The target was gamma-carboxymuconolactone decarboxylase, or possibly a single domain of it. The site lay mainly on a pair of helices, the short loop joining them, and the C-terminal tail. The binder was a nanobody, and each chain is numbered sequentially, with no antibody numbering scheme.

Target sequence: MNEQDLYERGLDVRRDVLGAEYVDSGLAEADDFMMTFQRAVTELAWGYAWSRPGLDRTTRAILTLGILAGLGRHQELGIYTKGAIRNGVTIDEIKEILVHVTAYCGTPAGRQAFLAAHGSLKEAGALP

Starting nanobody: EVQLVESGGGLVQAGGSLRLSCVASGITISDSQLAWYRQPPGNERDWVATIYKDNTILADSVKGRFTVSRDNAKNTLYLQMNSLEPEDTATYYCWDSYNKIWGQGTLVTVSS

Co-folded model of the target and the binder:
């Protein structure tokens, strides 16, 4: 697959997983400096990794939440929490993912992951 | 067995309204997380809304125009669609997130 095909596939998948309006807004705001990042993530994460048939989208969303939570990437965790809902992950499953992170990464890391996901879900209207 | 059956689709003029129904059997909808998706002709399935307990999340493209509700006595999920636009033309599907079950879909056509 050439570079152009990888980007276009990646953009389609990215829009499908995270929401077209969110993705398009971020691309529209990107200047030349930030477009280097936007092309890289669209090609590498979305065009290659997310496009592989070995795991379905829901499973990849669950996996990605665990990775982001475990690494303490709270801004991304908030974004991907909303994306996970779009892709059929339940709020009960999000809680289970974060319990698992708490067990393996420690209670301070788990607390911050819970707070980030909780804040994102409240902002989205999924929680009171 | 879990089953979801959508109805209420049809032809409507732009600016019009429709209410879609999703009747569930084999589950109690108040205990589940349910969602609406739509698939425009020739395109991928797109998320519209999710309901969890008494809380709803709507896609930005339908915010302010669509609402989700349910009738627990009838075990039915609803999608109220107002101010319809031609871009809303799609087959609409009900989804049960817990059991990973789709309904068969109901076609909505919005004419200009």
């Amino acid at each position: 697959m050439n570079e152009q095909d990888l980007y276009e596939r990646g953009l389609d998948v990215r829009r499908d997983v995270l929401g077209a309006e969110y993705v398009d807004s971020g691309l529209a705001e990107a200047d030349d400096f930030m477009m280097t990042f936007q092309r890289a993530v669209t090609e590498l994460a979305w065009g290659y990794a997310w496009s592989r048939p070995g795991l379905d989208r829901t499973t990849r969303a669950i996996l990605t939440l665990g990775i982001l939570a475990g690494l303490g990437r709270h801004q991304e965790l908030g974004i991907y929490t909303k994306g996970a809902i779009r892709n059929g992950v339940t709020i009960d499953e999000i809680k289970e993912i974060l319990v698992h992170v708490t067990a393996y990464c420690g209670t301070p890391a788990g607390r911050q992951a819970f707070l980030a996901a909780h804040g994102s879900l409240k902002e989205a209207g999924a929680l009171p | 067995e879990v089953q979801l059956v959508e109805s209420g689709g049809g032809l409507v003029q732009a600016g019009g309204s429709l209410r879609l129904s999703c009747v569930a059997s084999g589950i109690t909808i108040s205990d589940s997380q349910l969602a609406w998706y739509r698939q425009p002709p020739g395109n991928e399935r797109d998320w519209v809304a999710t309901i969890y307990k008494d809380n709803t999340i709507l896609a930005d493209s339908v915010k302010g125009r669509f609402t989700v509700s349910r009738d627990n006595a009838k075990n039915t999920l609803y999608l109220q669609m107002n101010s319809l636009e031609p871009e809303d033309t799609a087959t609409y599907y009900c989804w049960d997130s817990y059991n990973k079950i789709w309904g068969q879909g109901t076609l909505v056509t919005v004419s200009s």

Every structure and binding effect here was computed, and none was measured.

In the starting model, the binder's Gln33 hydrogen-bonded to the target backbone at Val89 and Ile91, while framework residues Tyr37 and Trp47 met the target's Arg86. CDR2 lay against the target's Ile85, Ile91, Ala126 and Leu127. From CDR3, Tyr98 and Lys100 reached the target's acidic Asp92 and Glu93. Each variant was built on the best design so far, which we'll call the template.

## Variant 1: A59D

Let's talk about A59D, which was predicted to help binding. The binder's Ala59, in CDR2, had made no lasting contact, whereas aspartate formed a salt bridge with the target's Arg86. Offering a carboxylate to that positive side chain probably explained the gain. The binder's Glu44 also picked up a salt bridge with the target's Arg57. This variant became the template.

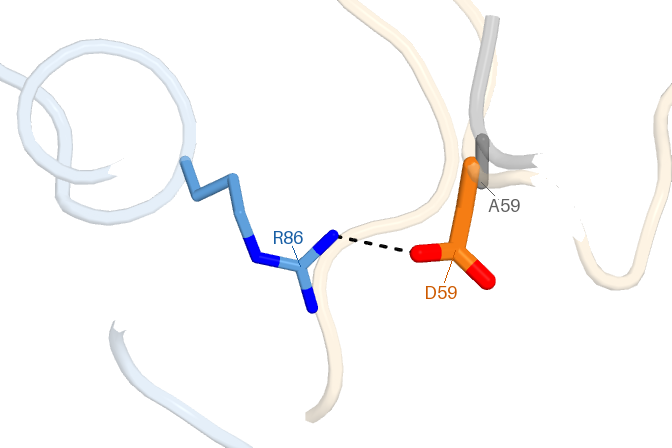
A59D beside the target's Arg86, with the old side chain gray, the new one orange and target residues blue. These views use one predicted model apiece and draw its polar contacts as dashes; the text counts only contacts that most of the models share.

## Variant 2: N55D+I57N

The N55D+I57N variant, set against the template, was a far weaker predicted binder. The binder's Asn55 had rested against Ala126 and Leu127 in the target's tail, and Ile57 against Ala126. Added charge and lost hydrophobic surface may both have suited this nonpolar stretch poorly, but the complex could not be modelled reliably, and the template stood.

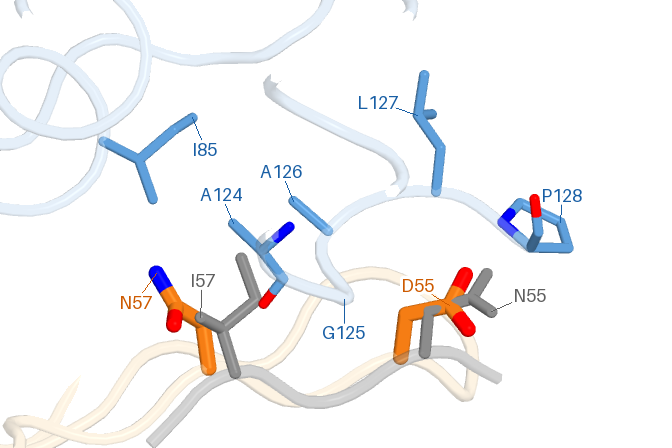
N55D+I57N with the target's Ile85 and tail residues Ala124 to Pro128.

## Variant 3: D59S

D59S, within the binding region, disfavored binding in the prediction. Short, uncharged serine gave up the salt bridge to the target's Arg86 and found no other partner. Polarity alone seemed insufficient here, and Asp59 stayed.

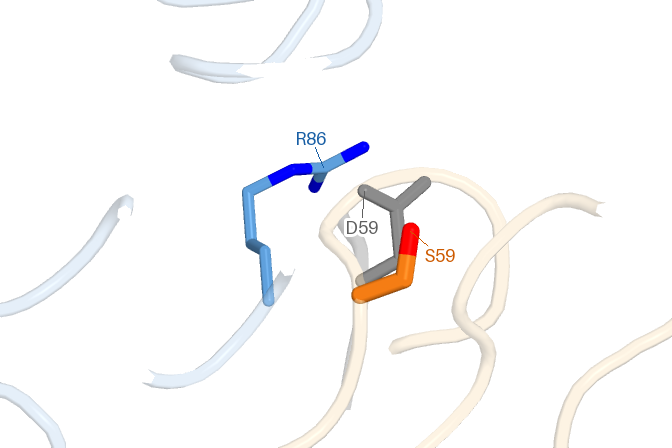
D59S beside the target's Arg86.

## Variant 4: Y52W

Judged against the template, Y52W conferred essentially no change in predicted binding. In the template, the binder's Tyr52 leaned on the target's Ile91, and the larger tryptophan reached Leu127 as well. Either aromatic ring apparently suited this hydrophobic patch, and the mutation was set aside.

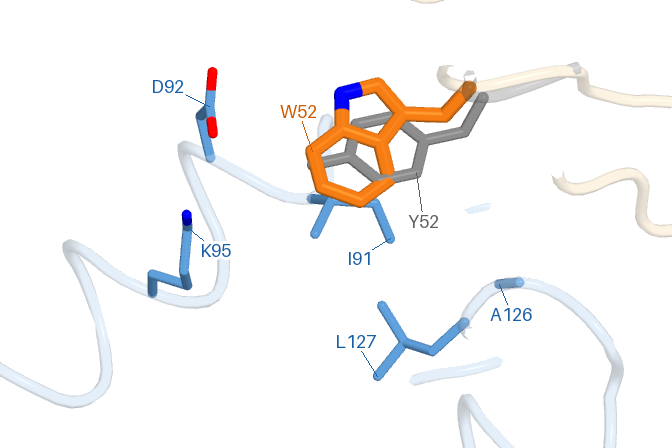
Y52W among the target's Ile91, Asp92, Lys95, Ala126 and Leu127.

## Variant 5: T50L+I57V+D59N

Now take T50L+I57V+D59N, which was expected to hurt binding. The binder's Leu50 sat against the target's Ile85, as threonine had, and Val57 extended its position's contact from Ala126 to Ala124 and Gly125. Asn59, however, only grazed the target's Arg86. The missing salt bridge was the likeliest cost, although the mutations were not separated. None was kept.

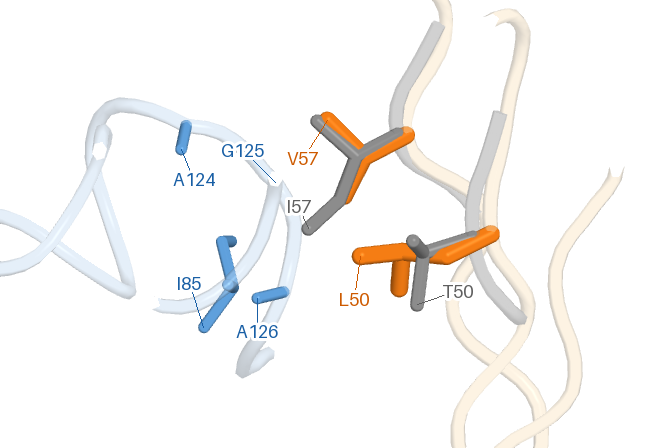
I57V and T50L with the target's Ile85, Ala124, Gly125 and Ala126.

## Variant 6: T56S+I57P+S97R

The T56S+I57P+S97R variant was modelled as a much weaker binder than the template. The binder's position 56 remained peripheral, and Pro57 covered the target's Ala124 to Ala126. In CDR3, Ser97 had only brushed the target's Gly88 and Thr90, while arginine pressed against Thr58 and Thr90 and formed a salt bridge with Glu93.

Elsewhere, the binder gained contacts through Trp47 and Tyr52, but lost the links from its Gln33, Glu44 and Thr50 to the target's Val89, Arg57 and Ile85, respectively. Bulky arginine or rigid proline may have shifted the fit. The template was unchanged.

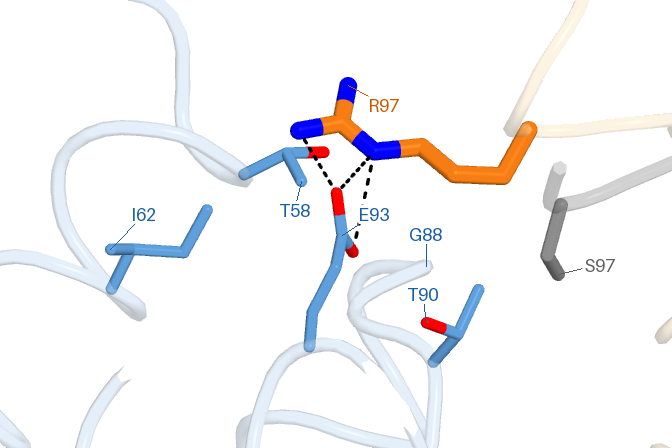
S97R with the target's Thr58, Ile62, Gly88, Thr90 and Glu93.

## Variant 7: S30D+Y52W+W95Y

Together, S30D+Y52W+W95Y favored predicted binding. The binder's Trp52 again spanned the target's Ile91 and Leu127. Position 30 in CDR1 stayed clear of the target, and position 95 in CDR3 skimmed the target's Gly88 with either ring. Since Y52W alone had been neutral, the contacts did not explain the gain. All three mutations entered the template.

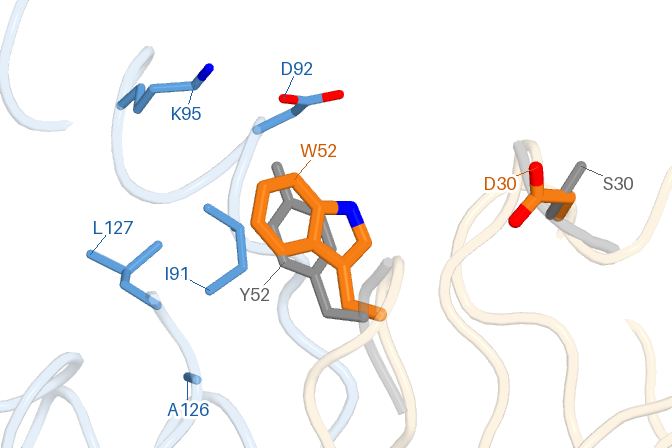
Y52W and S30D, shown with the target's Ile91, Asp92, Lys95, Ala126 and Leu127.

## Variant 8: Y98D

Compared with the new template, Y98D left predicted binding about the same. The binder's Tyr98 had lain against the target's Thr90 and hydrogen-bonded to Asp92, while aspartate kept only a faint touch on Thr90. The binder's Lys100 gained a hydrogen bond to the target's Gly88 backbone, perhaps compensating. Tyr98 was retained, though it looked dispensable.

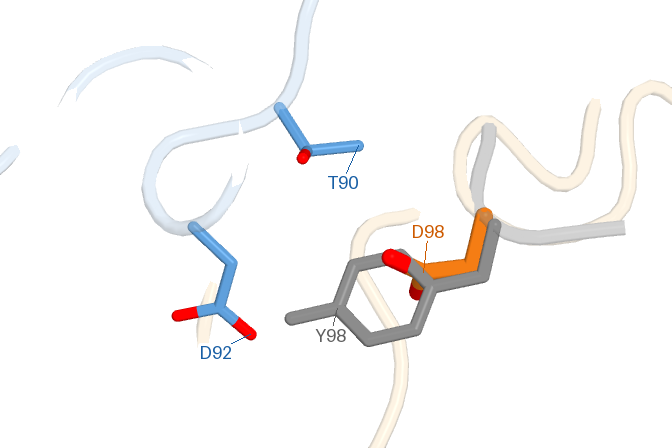
Y98D beside the target's Thr90 and Asp92.

## Variant 9: N55R

Let's turn to N55R, which made no real difference to computed binding. Asparagine had contacted the target's Ala126 and Leu127, and the long, flexible arginine lay along Gly125, Ala126 and Pro128, plausibly an even trade. The binder's Glu44 lost its salt bridge to the target's Arg57, but also escaped the like charge of Asp16. The template kept Asn55.

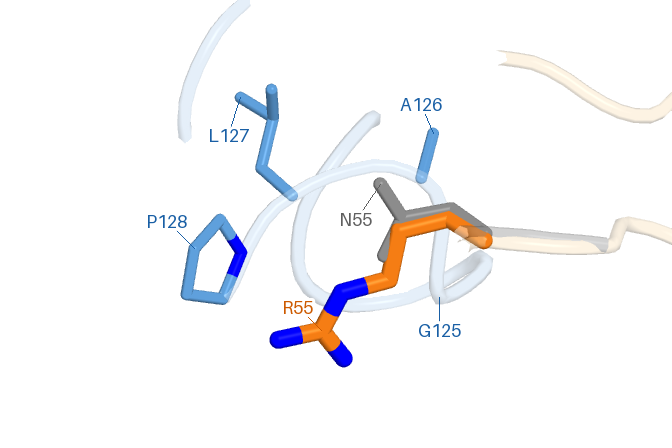
N55R along the target's Gly125, Ala126, Leu127 and Pro128.

## Variant 10: Q33S+W52K+N55H

Set against the template, the Q33S+W52K+N55H variant was a far poorer predicted binder. No trustworthy binding arrangement emerged, so we can reason only from the old contacts. Serine was probably too short for Gln33's bonds to the target backbone, and lysine put a charge where Trp52 had covered the target's Ile91 and Leu127. Histidine's effect beside the tail was unknown. All three were dropped.

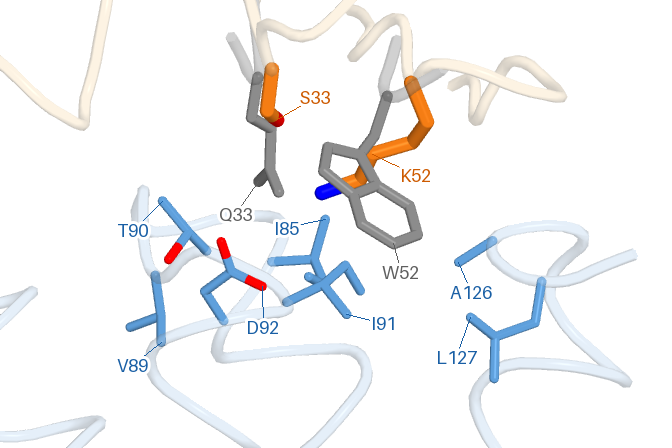
W52K and Q33S, laid onto the earlier design's pose, with the target's Ile85, Val89 to Asp92, Ala126 and Leu127.

## Variant 11: N55D

N55D by itself strongly disfavored modelled binding. Aspartate kept asparagine's contacts with the target's Ala126 and Leu127 and added Pro128, while the binder's Glu44 lost its salt bridge. Because N55R had lost that same bridge harmlessly, charge was the better suspect. A carboxylate may have been unwelcome against the nonpolar tail, near the end of the target chain. Asn55 remained.

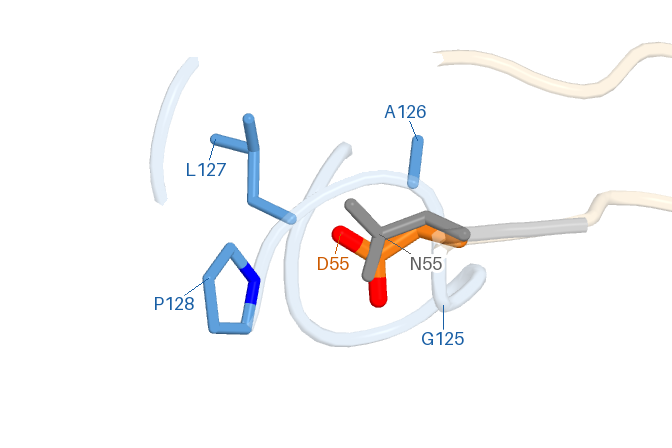
N55D along the target's Gly125, Ala126, Leu127 and Pro128.

## Variant 12: N55F

Judged against the template, N55F conferred greatly diminished predicted binding. Where asparagine had sat snugly on the target's tail, phenylalanine only glanced off Gly125 and Leu127, and the binder's Lys100 lost its salt bridge with the target's Glu93. A rigid ring perhaps could not adapt as arginine had, even on a nonpolar surface. It was not adopted.

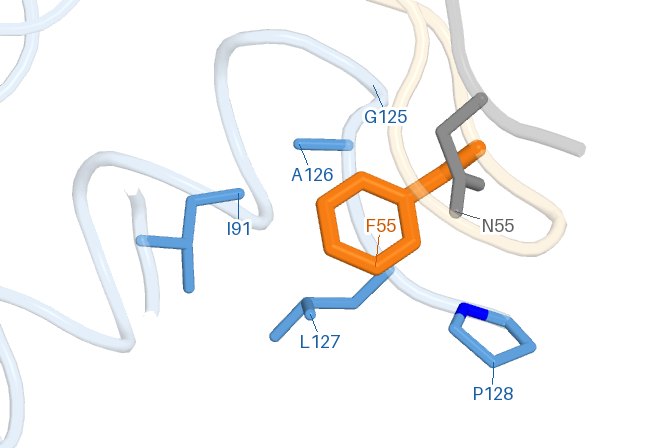
N55F with the target's Ile91 and Gly125 to Pro128.

## Variant 13: W52Y+D59A+Y95W

Consider W52Y+D59A+Y95W, which was predicted to hurt binding badly. The binder's Tyr52 kept the contacts with the target's Ile91 and Leu127 and added a hydrogen bond to Asp92, and Trp95 still just skimmed Gly88. Ala59 abandoned the target's Arg86, probably accounting for part of the loss. This was the starting sequence with only S30D left, suggesting that S30D could not sustain the earlier gains alone. The template held.

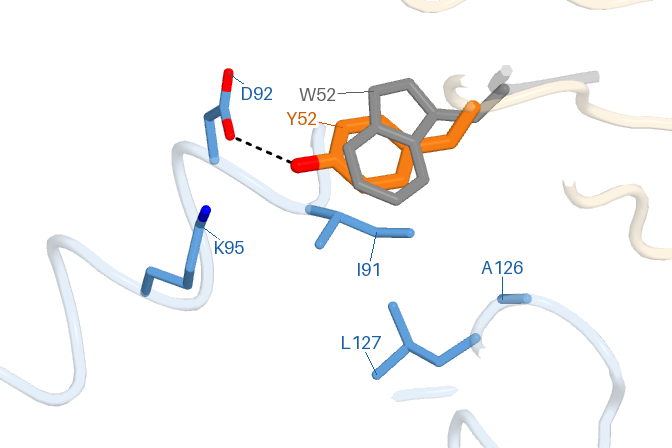
W52Y among the target's Ile91, Asp92, Lys95, Ala126 and Leu127.

## Variant 14: Y95L+S97E+Y98W

The Y95L+S97E+Y98W variant was expected to bind far more weakly than the template. These CDR3 positions had faced the target's Gly88, Thr90 and Asp92, but the new contacts could not be established. Glutamate may have been too large, or repelled by the target's Asp92 and Glu93, though either other mutation could have contributed. Nothing was carried forward.

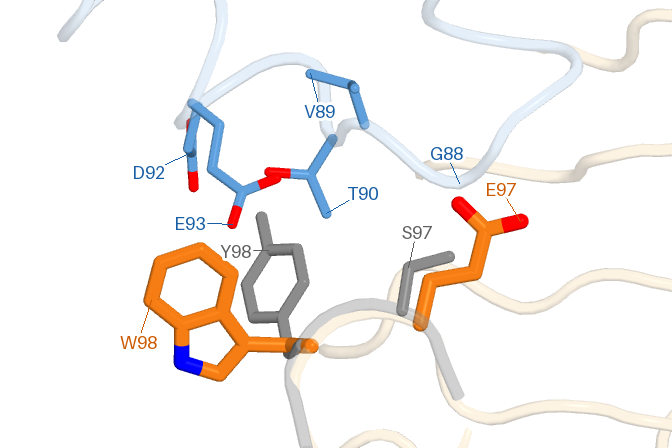
Y98W and S97E with the target's Gly88, Val89, Thr90, Asp92 and Glu93.

## Variant 15: Q33V+K100Y

Within the binding region, Q33V+K100Y heavily disfavored predicted binding. Valine's side chain could not supply Gln33's hydrogen bonds to the target's Val89 and Ile91, nor could tyrosine replace Lys100's salt bridge with the target's Glu93. With no dependable model of the complex, we cannot say which mattered more. Both original residues stayed.

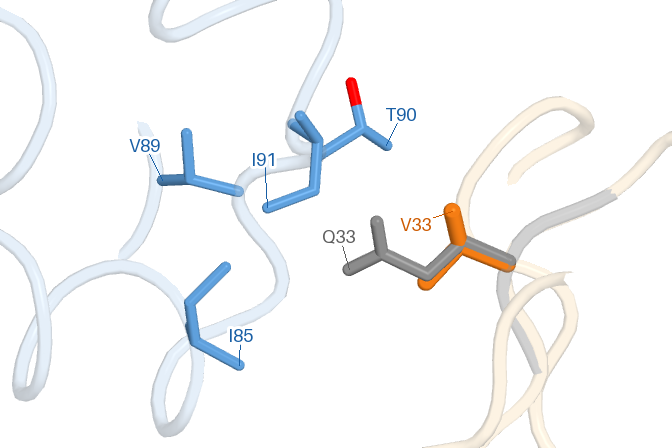
Q33V, laid onto the earlier design's pose, with the target's Ile85, Val89, Thr90 and Ile91.

## Variant 16: T28I+I57V+D59A

Relative to the template, T28I+I57V+D59A conferred no clear change in computed binding. The binder's position 28 remained away from the target, and Val57 touched the target's Ala124 as well as Ala126. The salt bridges to the target's Arg86 and Arg57 both disappeared. Since losing Asp59 had been costly before, another mutation may have compensated, most plausibly I57V. The template was kept.

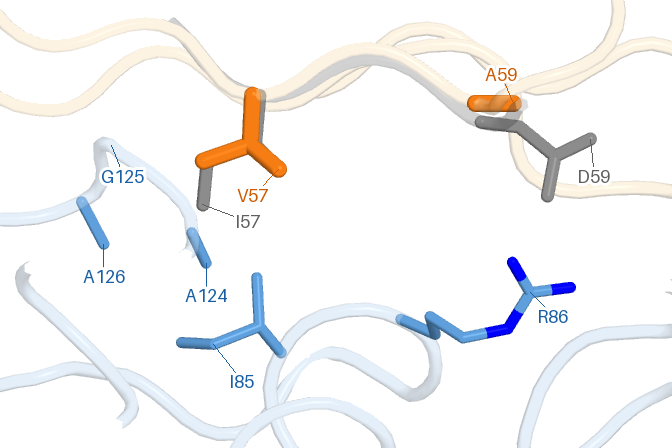
I57V and D59A with the target's Ile85, Arg86 and Ala124 to Ala126.

## Variant 17: D59N

Let's look at D59N alone, which hurt binding in the prediction. Asparagine kept aspartate's shape without its charge, and made only slight contact with the target's Arg86. The binder's Asp46 paired with that arginine instead, while Glu44 lost the target's Arg57. The exchange apparently fell short, pointing again to the value of negative charge at position 59. Asp59 stayed.

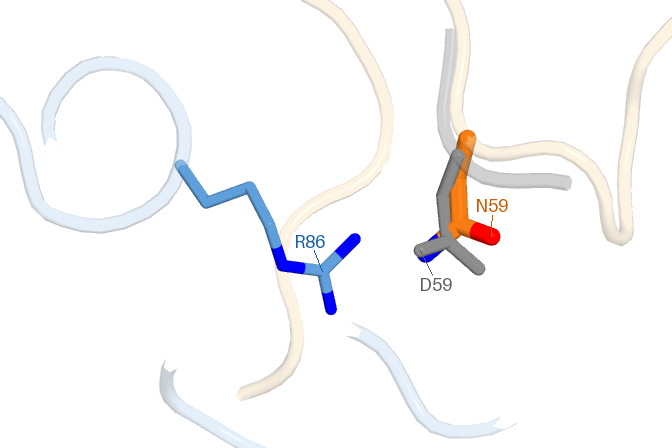
D59N beside the target's Arg86.

## Variant 18: I57V+S97A

The I57V+S97A variant, set against the template, was a stronger predicted binder. The binder's Val57 nestled against the target's Ala124 and Ala126, where isoleucine had met only Ala126. Ala97, like serine, lightly touched the target's Gly88 and Thr90. Valine may have fitted the tail better, this time with Asp59 intact, but neither mutation was tested alone. Both joined the template.

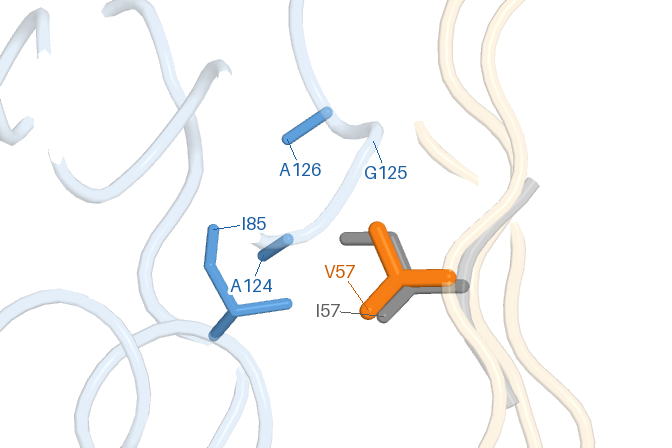
I57V with the target's Ile85, Ala124, Gly125 and Ala126.

## Variant 19: A97F+Y98R

A97F+Y98R, in CDR3, sharply disfavored predicted binding and left the nanobody's placement uncertain. Phenylalanine may have crowded the target's Gly88 and Thr90, which alanine had only brushed. Arginine might have seemed a good partner for the target's Asp92, but it replaced the tyrosine already bonded there, and its own effect was unresolved. The template stood.

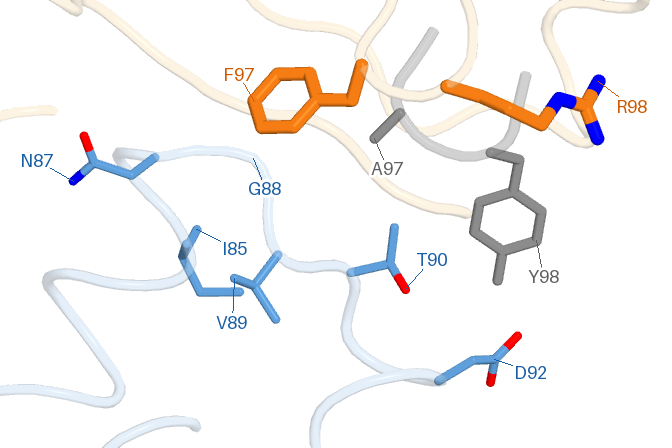
A97F+Y98R with the target's Ile85, Asn87 to Thr90, and Asp92.

## What this target wanted

The best design was variant 18, carrying S30D+Y52W+I57V+A59D+W95Y+S97A. Its interface was modelled with confidence, and it was predicted to bind far better than the starting nanobody.

Final nanobody: EVQLVESGGGLVQAGGSLRLSCVASGITIDDSQLAWYRQPPGNERDWVATIWKDNTVLDDSVKGRFTVSRDNAKNTLYLQMNSLEPEDTATYYCYDAYNKIWGQGTLVTVSS

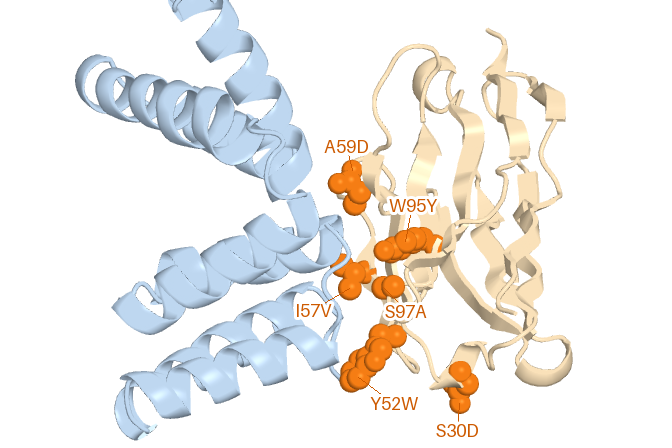
The whole final complex, with the target pale blue, the binder pale orange and side chains that differ from the start as orange spheres.

The predictions most clearly favored a negative charge at binder position 59, facing the target's Arg86, which the binder's Tyr37 and Trp47 also held. They favored keeping Gln33 to hydrogen-bond with the target's loop backbone and Lys100 to pair with its Glu93, although those two were changed only in combinations.

Against the target's Ile91 and tail, the predictions favored an aromatic residue at binder position 52, a modest hydrophobic one such as valine at 57, and asparagine or arginine at 55. Position 97 did best when small, and Tyr98 tolerated at least aspartate. Asp30 and Tyr95 arrived with a predicted gain but had no clear interface role.

The changes to avoid, by these predictions, were neutralizing Asp59, placing aspartate or phenylalanine at 55, and probably adding bulk at 97. Extra contacts alone were a poor guide, especially when they came at the expense of those already holding the target's loop.